# A nanobody against a Massilia UspA domain

The target is a UspA domain-containing protein from unclassified Massilia.

Target sequence: MPNAILLPTDGNPRAAPAIERCMRLARAHAATVIGLYLLPCEDLSTPEDHSYLPERERPASIIRARDELCAVKAAAAQAGVPCVVLTRCGASPYDAAISAALERQCDLIFLDAMERAPDGGELAALEQSGLELAGATVSRQES

Starting nanobody, numbered sequentially along the chain: EVQLVESGGGVVQPGGSLRLSCVASRIIFSDGSFAWYRQTPGNQRDWLATIIGERFKVYADSVKGRFTVSRDNAKNTVYLQMNSLRPEDTALYYCRDNSFDYWGQGTLVTVSS

The two are predicted to dock like this:
Amino acid sequence: MPNAILLPTDGNPRAAPAIERCMRLARAHAATVIGLYLLPCEDLSTPEDHSYLPERERPASIIRARDELCAVKAAAAQAGVPCVVLTRCGASPYDAAISAALERQCDLIFLDAMERAPDGGELAALEQSGLELAGATVSRQES
Amino acid sequence: EVQLVESGGGVVQPGGSLRLSCVASRIIFSDGSFAWYRQTPGNQRDWLATIIGERFKVYADSVKGRFTVSRDNAKNTVYLQMNSLRPEDTALYYCRDNSFDYWGQGTLVTVSS
Repeated sequence: MPNAILLPTDGNPRAAPAIERCMRLARAHAATVIGLYLLPCEDLSTPEDHSYLPERERPASIIRARDELCAVKAAAAQAGVPCVVLTRCGASPYDAAISAALERQCDLIFLDAMERAPDGGELAALEQSGLELAGATVSRQES
Repeated sequence: EVQLVESGGGVVQPGGSLRLSCVASRIIFSDGSFAWYRQTPGNQRDWLATIIGERFKVYADSVKGRFTVSRDNAKNTVYLQMNSLRPEDTALYYCRDNSFDYWGQGTLVTVSS
């Protein structure tokens, strides 16, 4: 029975149904949700890079992160679910999600809000993490 | 901006051991993710092992029990200890910084009698 659920998101424009399903699961188990937005590490780069990059390219990704995390918090509030939100980065976003889940002592990762599917190494890391996995997009293609 | 340099490859007989090193040109994140891959000519790179942070390690079935990934953050180095080597382990071995998708140039391992 999960006590804390990690909900990673990566800017999937169709994440809302998955977020709602995650909140129903959390409510059914009286769990806390940790909402996590994943960015490329280049978008969270050092302060000297902020003044160099074209504003429209940087603000759009940061605005998307803010908007999605606000949507996660709003969905949690509407479902009566305690929620904390975080930002992390990584070119292997599932590895970053595992790291965050272990740090926050989550017992389940809810994966349906991610647009990008895990590669073979990321799937192996998920399977060997000791975390319970939920979401229809976790399966590797077998056919 | 970040360079990864693999070393420690060479020629070894079946059953032998090698330790590969991957040195980063800048300080590596202590909570970062690094992976080892290998590639034979004409084939895609095969994932072998990942280390996330200092303690979480995961292996492909083909190398589990024979290979060990580790890191020394003070030296900005990630290692792959390879034991009980087989001829099918002959390949070019790469490390990858999974935070920034940086790759090394590779180090060649040849396992033959």

All structures and outcomes here come from computation, and no affinity has been measured.

## CDR2 and CDR3 at the target's helix and loop

Q: Binder V58, in CDR2, rests against A124, A125 and Q128 of a target helix. What does V58I do?

A: Predicted binding is greatly reduced, and no reliable bound arrangement emerges. The helix may leave too little room for isoleucine's extra carbon.

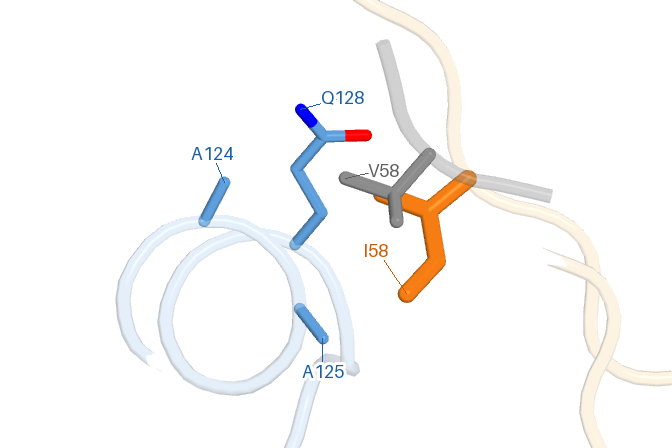
V58I beside target A124, A125 and Q128, with the old side chain gray, the new one orange and target residues blue. In every panel, a dashed line is a polar contact in that particular model; the text follows the consensus of the predictions, so the two can differ.

Q: In CDR3, binder S99 makes a backbone hydrogen bond with target A91, and F100 touches target C41. In CDR2, G53 has no lasting contact. How does G53T/V58T/S99D/F100Y fare?

A: It ranks far worse than the baseline, still the starting design. Its placement is uncertain, and no single substitution can be blamed.

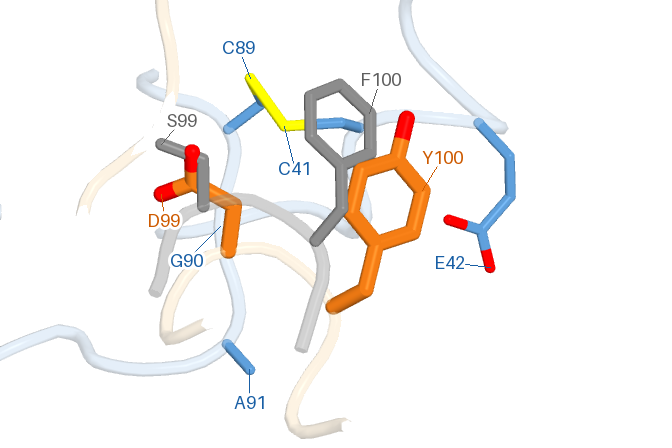
S99D/F100Y near target C41, G90 and A91.

Q: What about S99D alone, at the binder residue bonded to target A91?

A: This mutant ranks worse. The backbone bond survives, so the contacts do not explain the decline. Aspartate may bring a charge that finds no partner here.

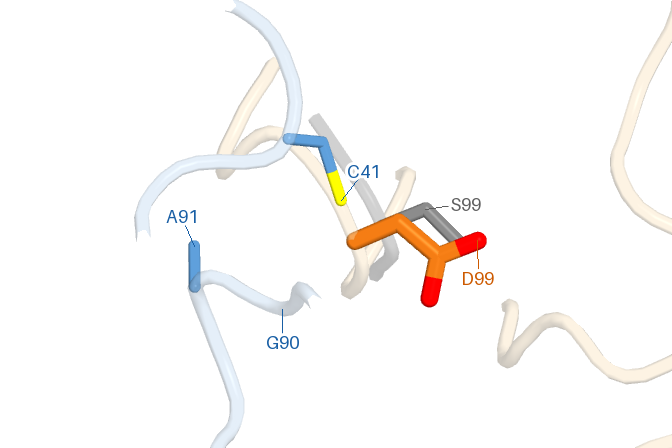
S99D near target C41, G90 and A91.

Q: What if S99D/F100L also replaces the aromatic ring lying against target C41?

A: The pair is computed to be strongly unfavorable, with no dependable pose. Since S99D alone costs less, leucine probably adds to the damage, perhaps by covering C41 less well than a flat ring.

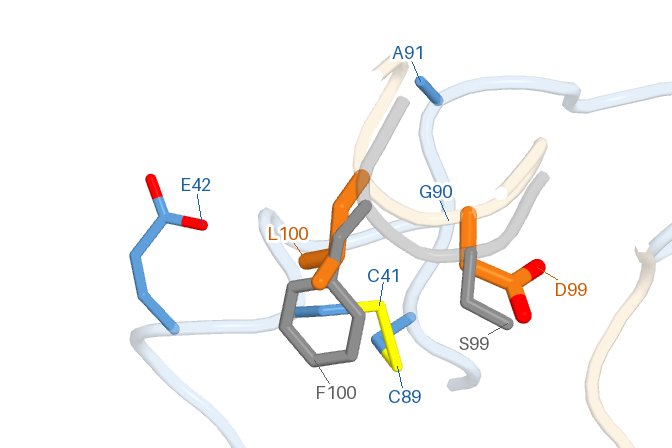
S99D/F100L near target C41, G90 and A91.

Q: How does V58A, trimming the valine that meets target A124, A125 and Q128, compare?

A: Predicted binding is improved, and this mutant becomes the baseline. A58 keeps A125 and Q128 but leaves A124, and binder R96 loses its hydrogen bond to target S92. Together with V58I, this suggests that a small side chain lets the helix sit more comfortably.

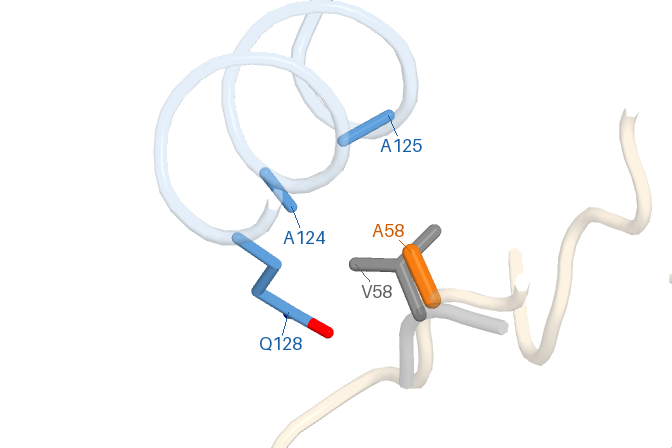
V58A beside target A124, A125 and Q128.

## CDR1 and the ends of CDR2

Q: Binder D31, in CDR1, only grazes target R88 and S99. Does D31S matter?

A: Predicted binding is essentially unchanged, so D31 stays. Serine just brushes target S99, and this position seems too peripheral for its charge to count.

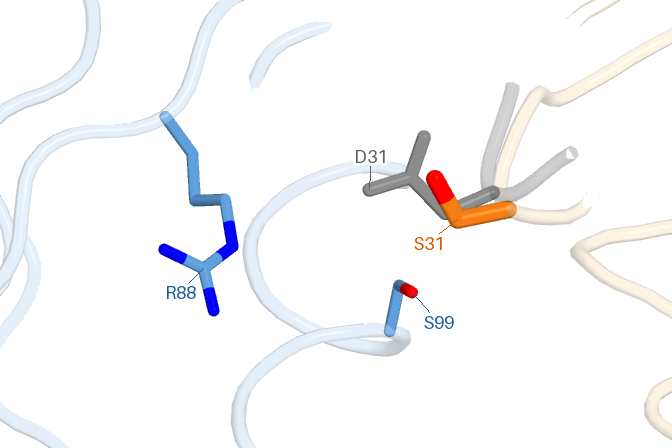
D31S near target R88 and S99.

Q: Binder S33 lies against target D95 and hydrogen-bonds to it, while G53 has no regular partner. What follows from S33P/G53N?

A: The mutant ranks better, and both substitutions are carried forward. P33 touches D95 without the hydrogen bond, and N53 makes no lasting contact. Binder R96 regains target S92, and binder D101 now meets target A91. Proline may stiffen CDR1 usefully, but neither substitution is tested alone.

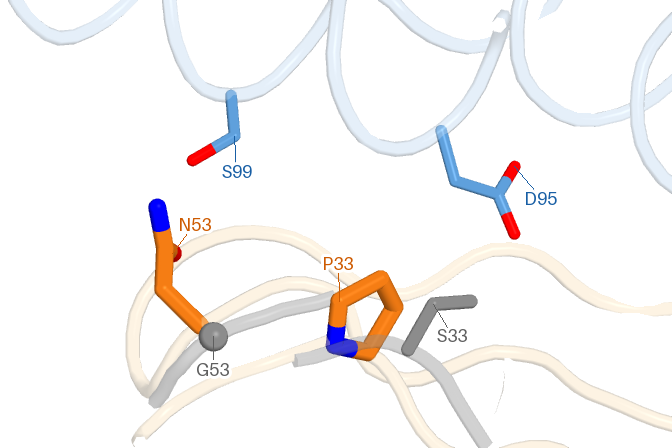
S33P/G53N near target D95 and S99.

Q: Binder Y59 hydrogen-bonds through its backbone to target Q128. What is the effect of Y59H?

A: The ranking hardly moves, and Y59 is retained. Histidine makes the same bond, as expected when the main chain supplies it.

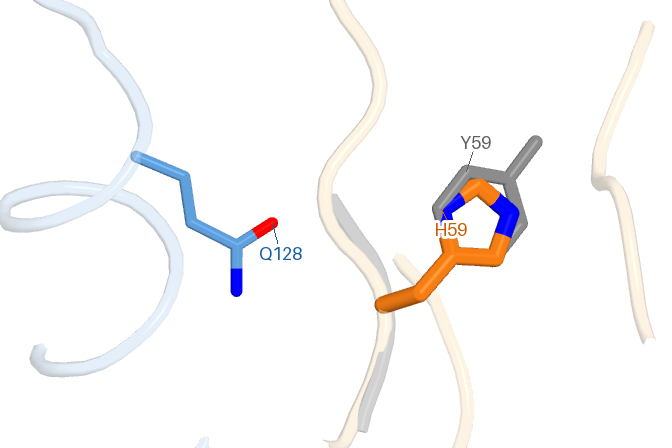
Y59H beside target Q128.

## Across the three loops

Q: Binder P33 touches target D95, A58 meets A125 and Q128, F100 meets C41, and G32 has no stable contact. How does G32S/P33S/A58T/F100Y do?

A: Predicted binding falls sharply, and the model cannot place the nanobody with confidence. Branched threonine could crowd the helix, although the other substitutions may contribute.

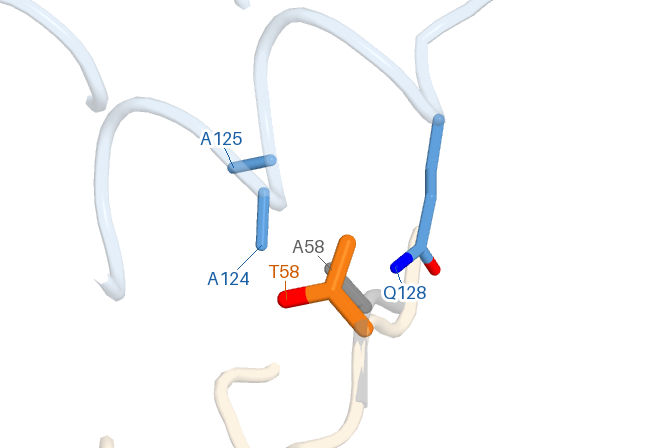
A58T beside target A124, A125 and Q128.

Q: Binder N98 makes backbone bonds with target A91 and S92, rests on S92 and hydrogen-bonds to D95. Binder S99 and D101 also meet A91, while N53 is free. What does N53S/N98H/S99K/D101Y bring?

A: It is computed to be highly unfavorable, without a trustworthy pose. Histidine may not reproduce N98's bonding, and lysine puts a positive charge near target R88, but these effects cannot be separated.

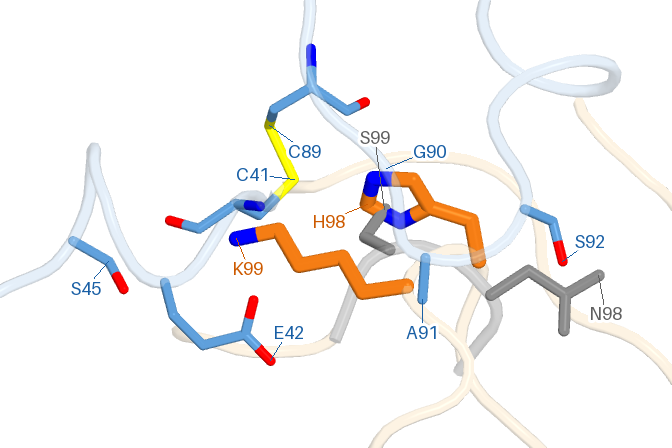
N98H/S99K overlaid on the baseline's pose, near target C41, G90, A91 and S92.

Q: Binder D31 now has no persistent contact, K57 skims target Q128, S99 bonds to A91, and F100 touches C41. Where does D31Y/K57P/S99D/F100Y rank?

A: It ranks better, and all four substitutions join the baseline. D99 keeps the A91 backbone bond, lies against target G90 and forms a salt bridge with target R88. Y100 still touches C41, Y31 has no firm contact, and P57 only skims Q128. Binder F56 loses target A125.

The salt bridge is a plausible source of the gain. Yet S99D alone was unfavorable in the starting design, where that bridge was absent, so its value appears to depend on the surrounding residues.

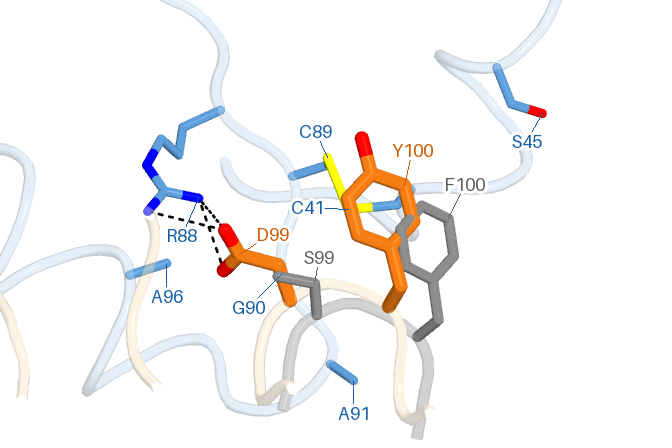
S99D/F100Y near target C41, R88, G90 and A91.

Q: Binder G32 grazes target R88, F56 rests on L102 and S129, D99 engages R88, G90 and A91, and D101 touches A91. What happens with G32A/F56S/D99W/D101N?

A: Predicted binding is much reduced, and the pose shifts. W99 keeps the A91 bond and reaches target A96 but has no salt bridge. S56 trades its packing for a hydrogen bond to the backbone of target Q128. N101 stays on A91, and A32 brushes target S99.

Binder Y31 gains target S99, L102 and E103, while Y59 loses Q128 and Y100 loses C41. The new contacts apparently cannot replace the lost charge pair and aromatic packing.

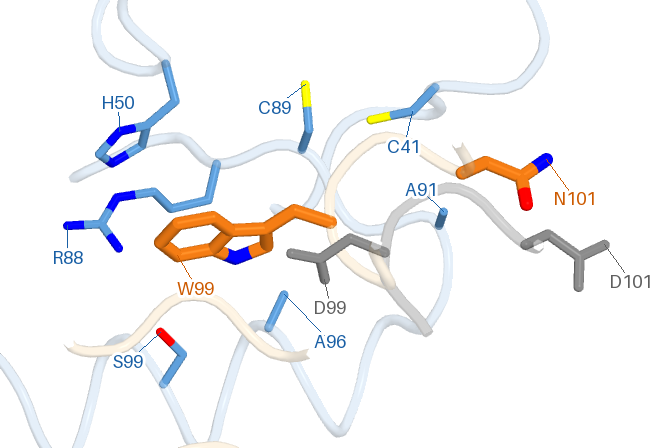
D99W/D101N near target C41, R88, A91 and A96.

## CDR3 at the target's strand and loop

Q: Binder D99 pairs with target R88 and contacts G90 and A91. What does D99E, with the same charge and one more carbon, do?

A: The substitution is computed to be unfavorable. E99 keeps the A91 backbone bond and touches target C41, but loses R88 and G90. Aspartate's shorter reach seems to position the charge better.

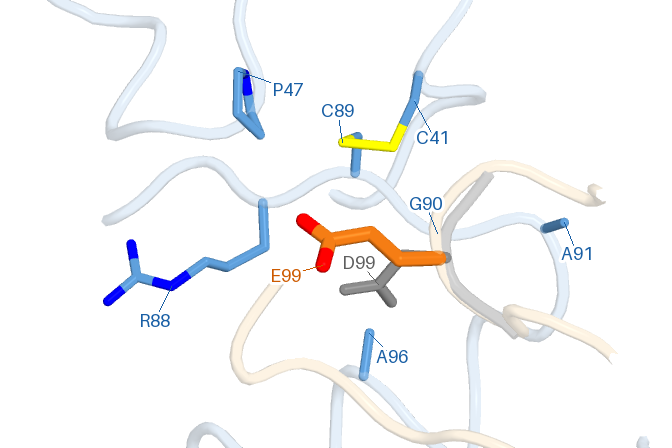
D99E near target C41, R88, G90 and A91.

## CDR1 and CDR2 along the helices

Q: Binder I52 sits against target D95, I98 and S99, and F56 against L102 and S129. A58 meets A125 and Q128, and Y59 bonds to Q128. How does I52T/F56W/A58Q/Y59N fare?

A: It ranks far worse, and no convincing complex is modelled. A more polar residue at 52 and bulkier ones at 56 and 58 could each spoil the fit against the helices.

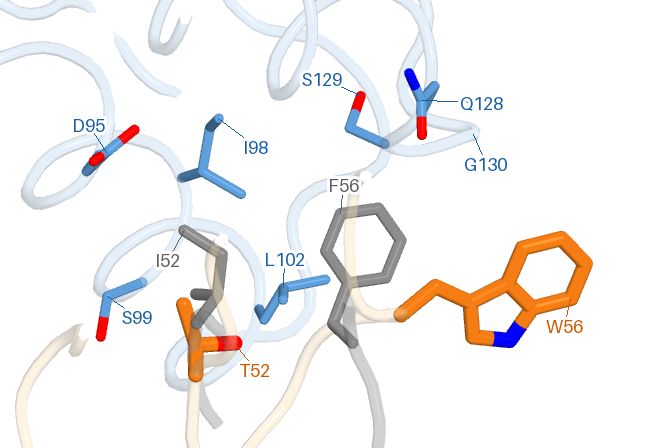
I52T/F56W overlaid on the baseline's pose, near target D95, I98, S99, L102 and S129.

Q: Binder F29 has no consistent contact, G32 grazes target R88, P33 touches D95, and A58 meets A125 and Q128. What comes of F29S/G32S/P33S/A58V?

A: Predicted binding drops substantially. S33 recovers the hydrogen bond to D95 and V58 recovers A124, while S29 and S32 make no lasting contact. Binder Y31 gains target R88 and D99 gains C41, but the D99 salt bridge and R96's bond to target S92 vanish. Changes in these loops may disturb how CDR3 sits, though the responsible substitution is unknown.

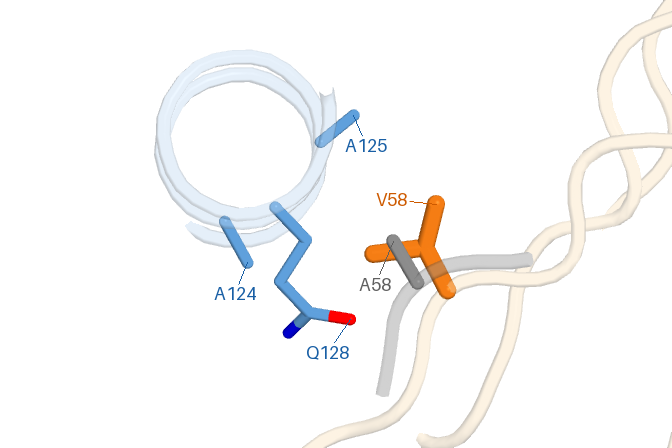
A58V beside target A124, A125 and Q128.

Q: Binder T50 lightly touches target D95, and Y59 makes its backbone bond to Q128. What is the result of T50I/Y59W?

A: The pair is computed to be markedly unfavorable. W59 keeps the bond, and I50 only brushes target D95 and A125. Binder I52 loses D95, R96 loses S92, and D99 loses its bridge to R88. Added bulk at either position may push these contacts out of alignment.

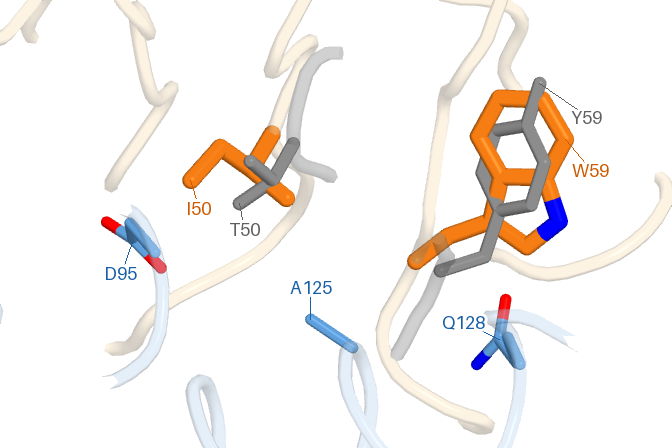
T50I/Y59W near target D95, A125 and Q128.

## What this target wants

The best design carries D31Y/S33P/G53N/K57P/V58A/S99D/F100Y. It ranks far better than the start, and its interface is predicted with confidence.

Final sequence: EVQLVESGGGVVQPGGSLRLSCVASRIIFSYGPFAWYRQTPGNQRDWLATIINERFPAYADSVKGRFTVSRDNAKNTVYLQMNSLRPEDTALYYCRDNDYDYWGQGTLVTVSS

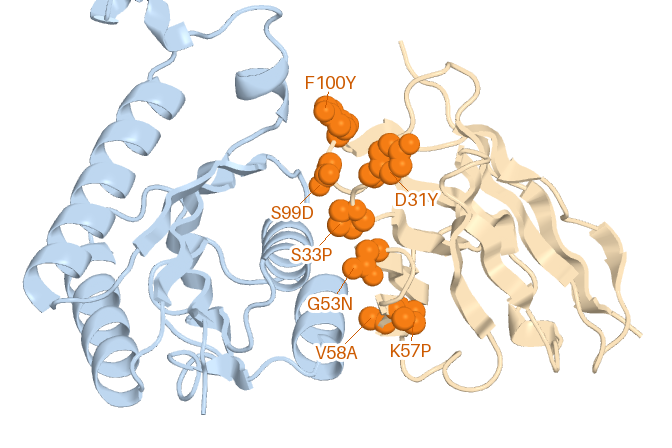
The whole final complex, with the target pale blue, the binder pale orange and side chains that differ from the start as orange spheres.

Along the target's helices, the predictions favor nonpolar packing with little spare bulk. Alanine at binder 58, facing target A125 and Q128, is the best-supported choice. Binder W47 covers target G121 and A124, I52 meets D95, I98 and S99, F56 meets L102 and S129, and P33 rests on D95, though none of these is tested alone. Binder 59 supplies a backbone bond to Q128 and tolerates tyrosine or histidine.

At the target's strand and loop, the predictions favor a precisely placed CDR3. Binder N98 and D99 pair their backbones with the loop, N98 also bonds to target D95, R96 bonds to S92, and D101 rests on A91. An aromatic ring at binder 100 covers target C41, and aspartate suits binder 99 when it can reach target R88.

The predictions argue against side chains larger than alanine at 58, glutamate at 99, leucine at 100 alongside D99, and added bulk at 50 and 59 together. They also disfavor combinations that gain contacts elsewhere while giving up the R88 salt bridge.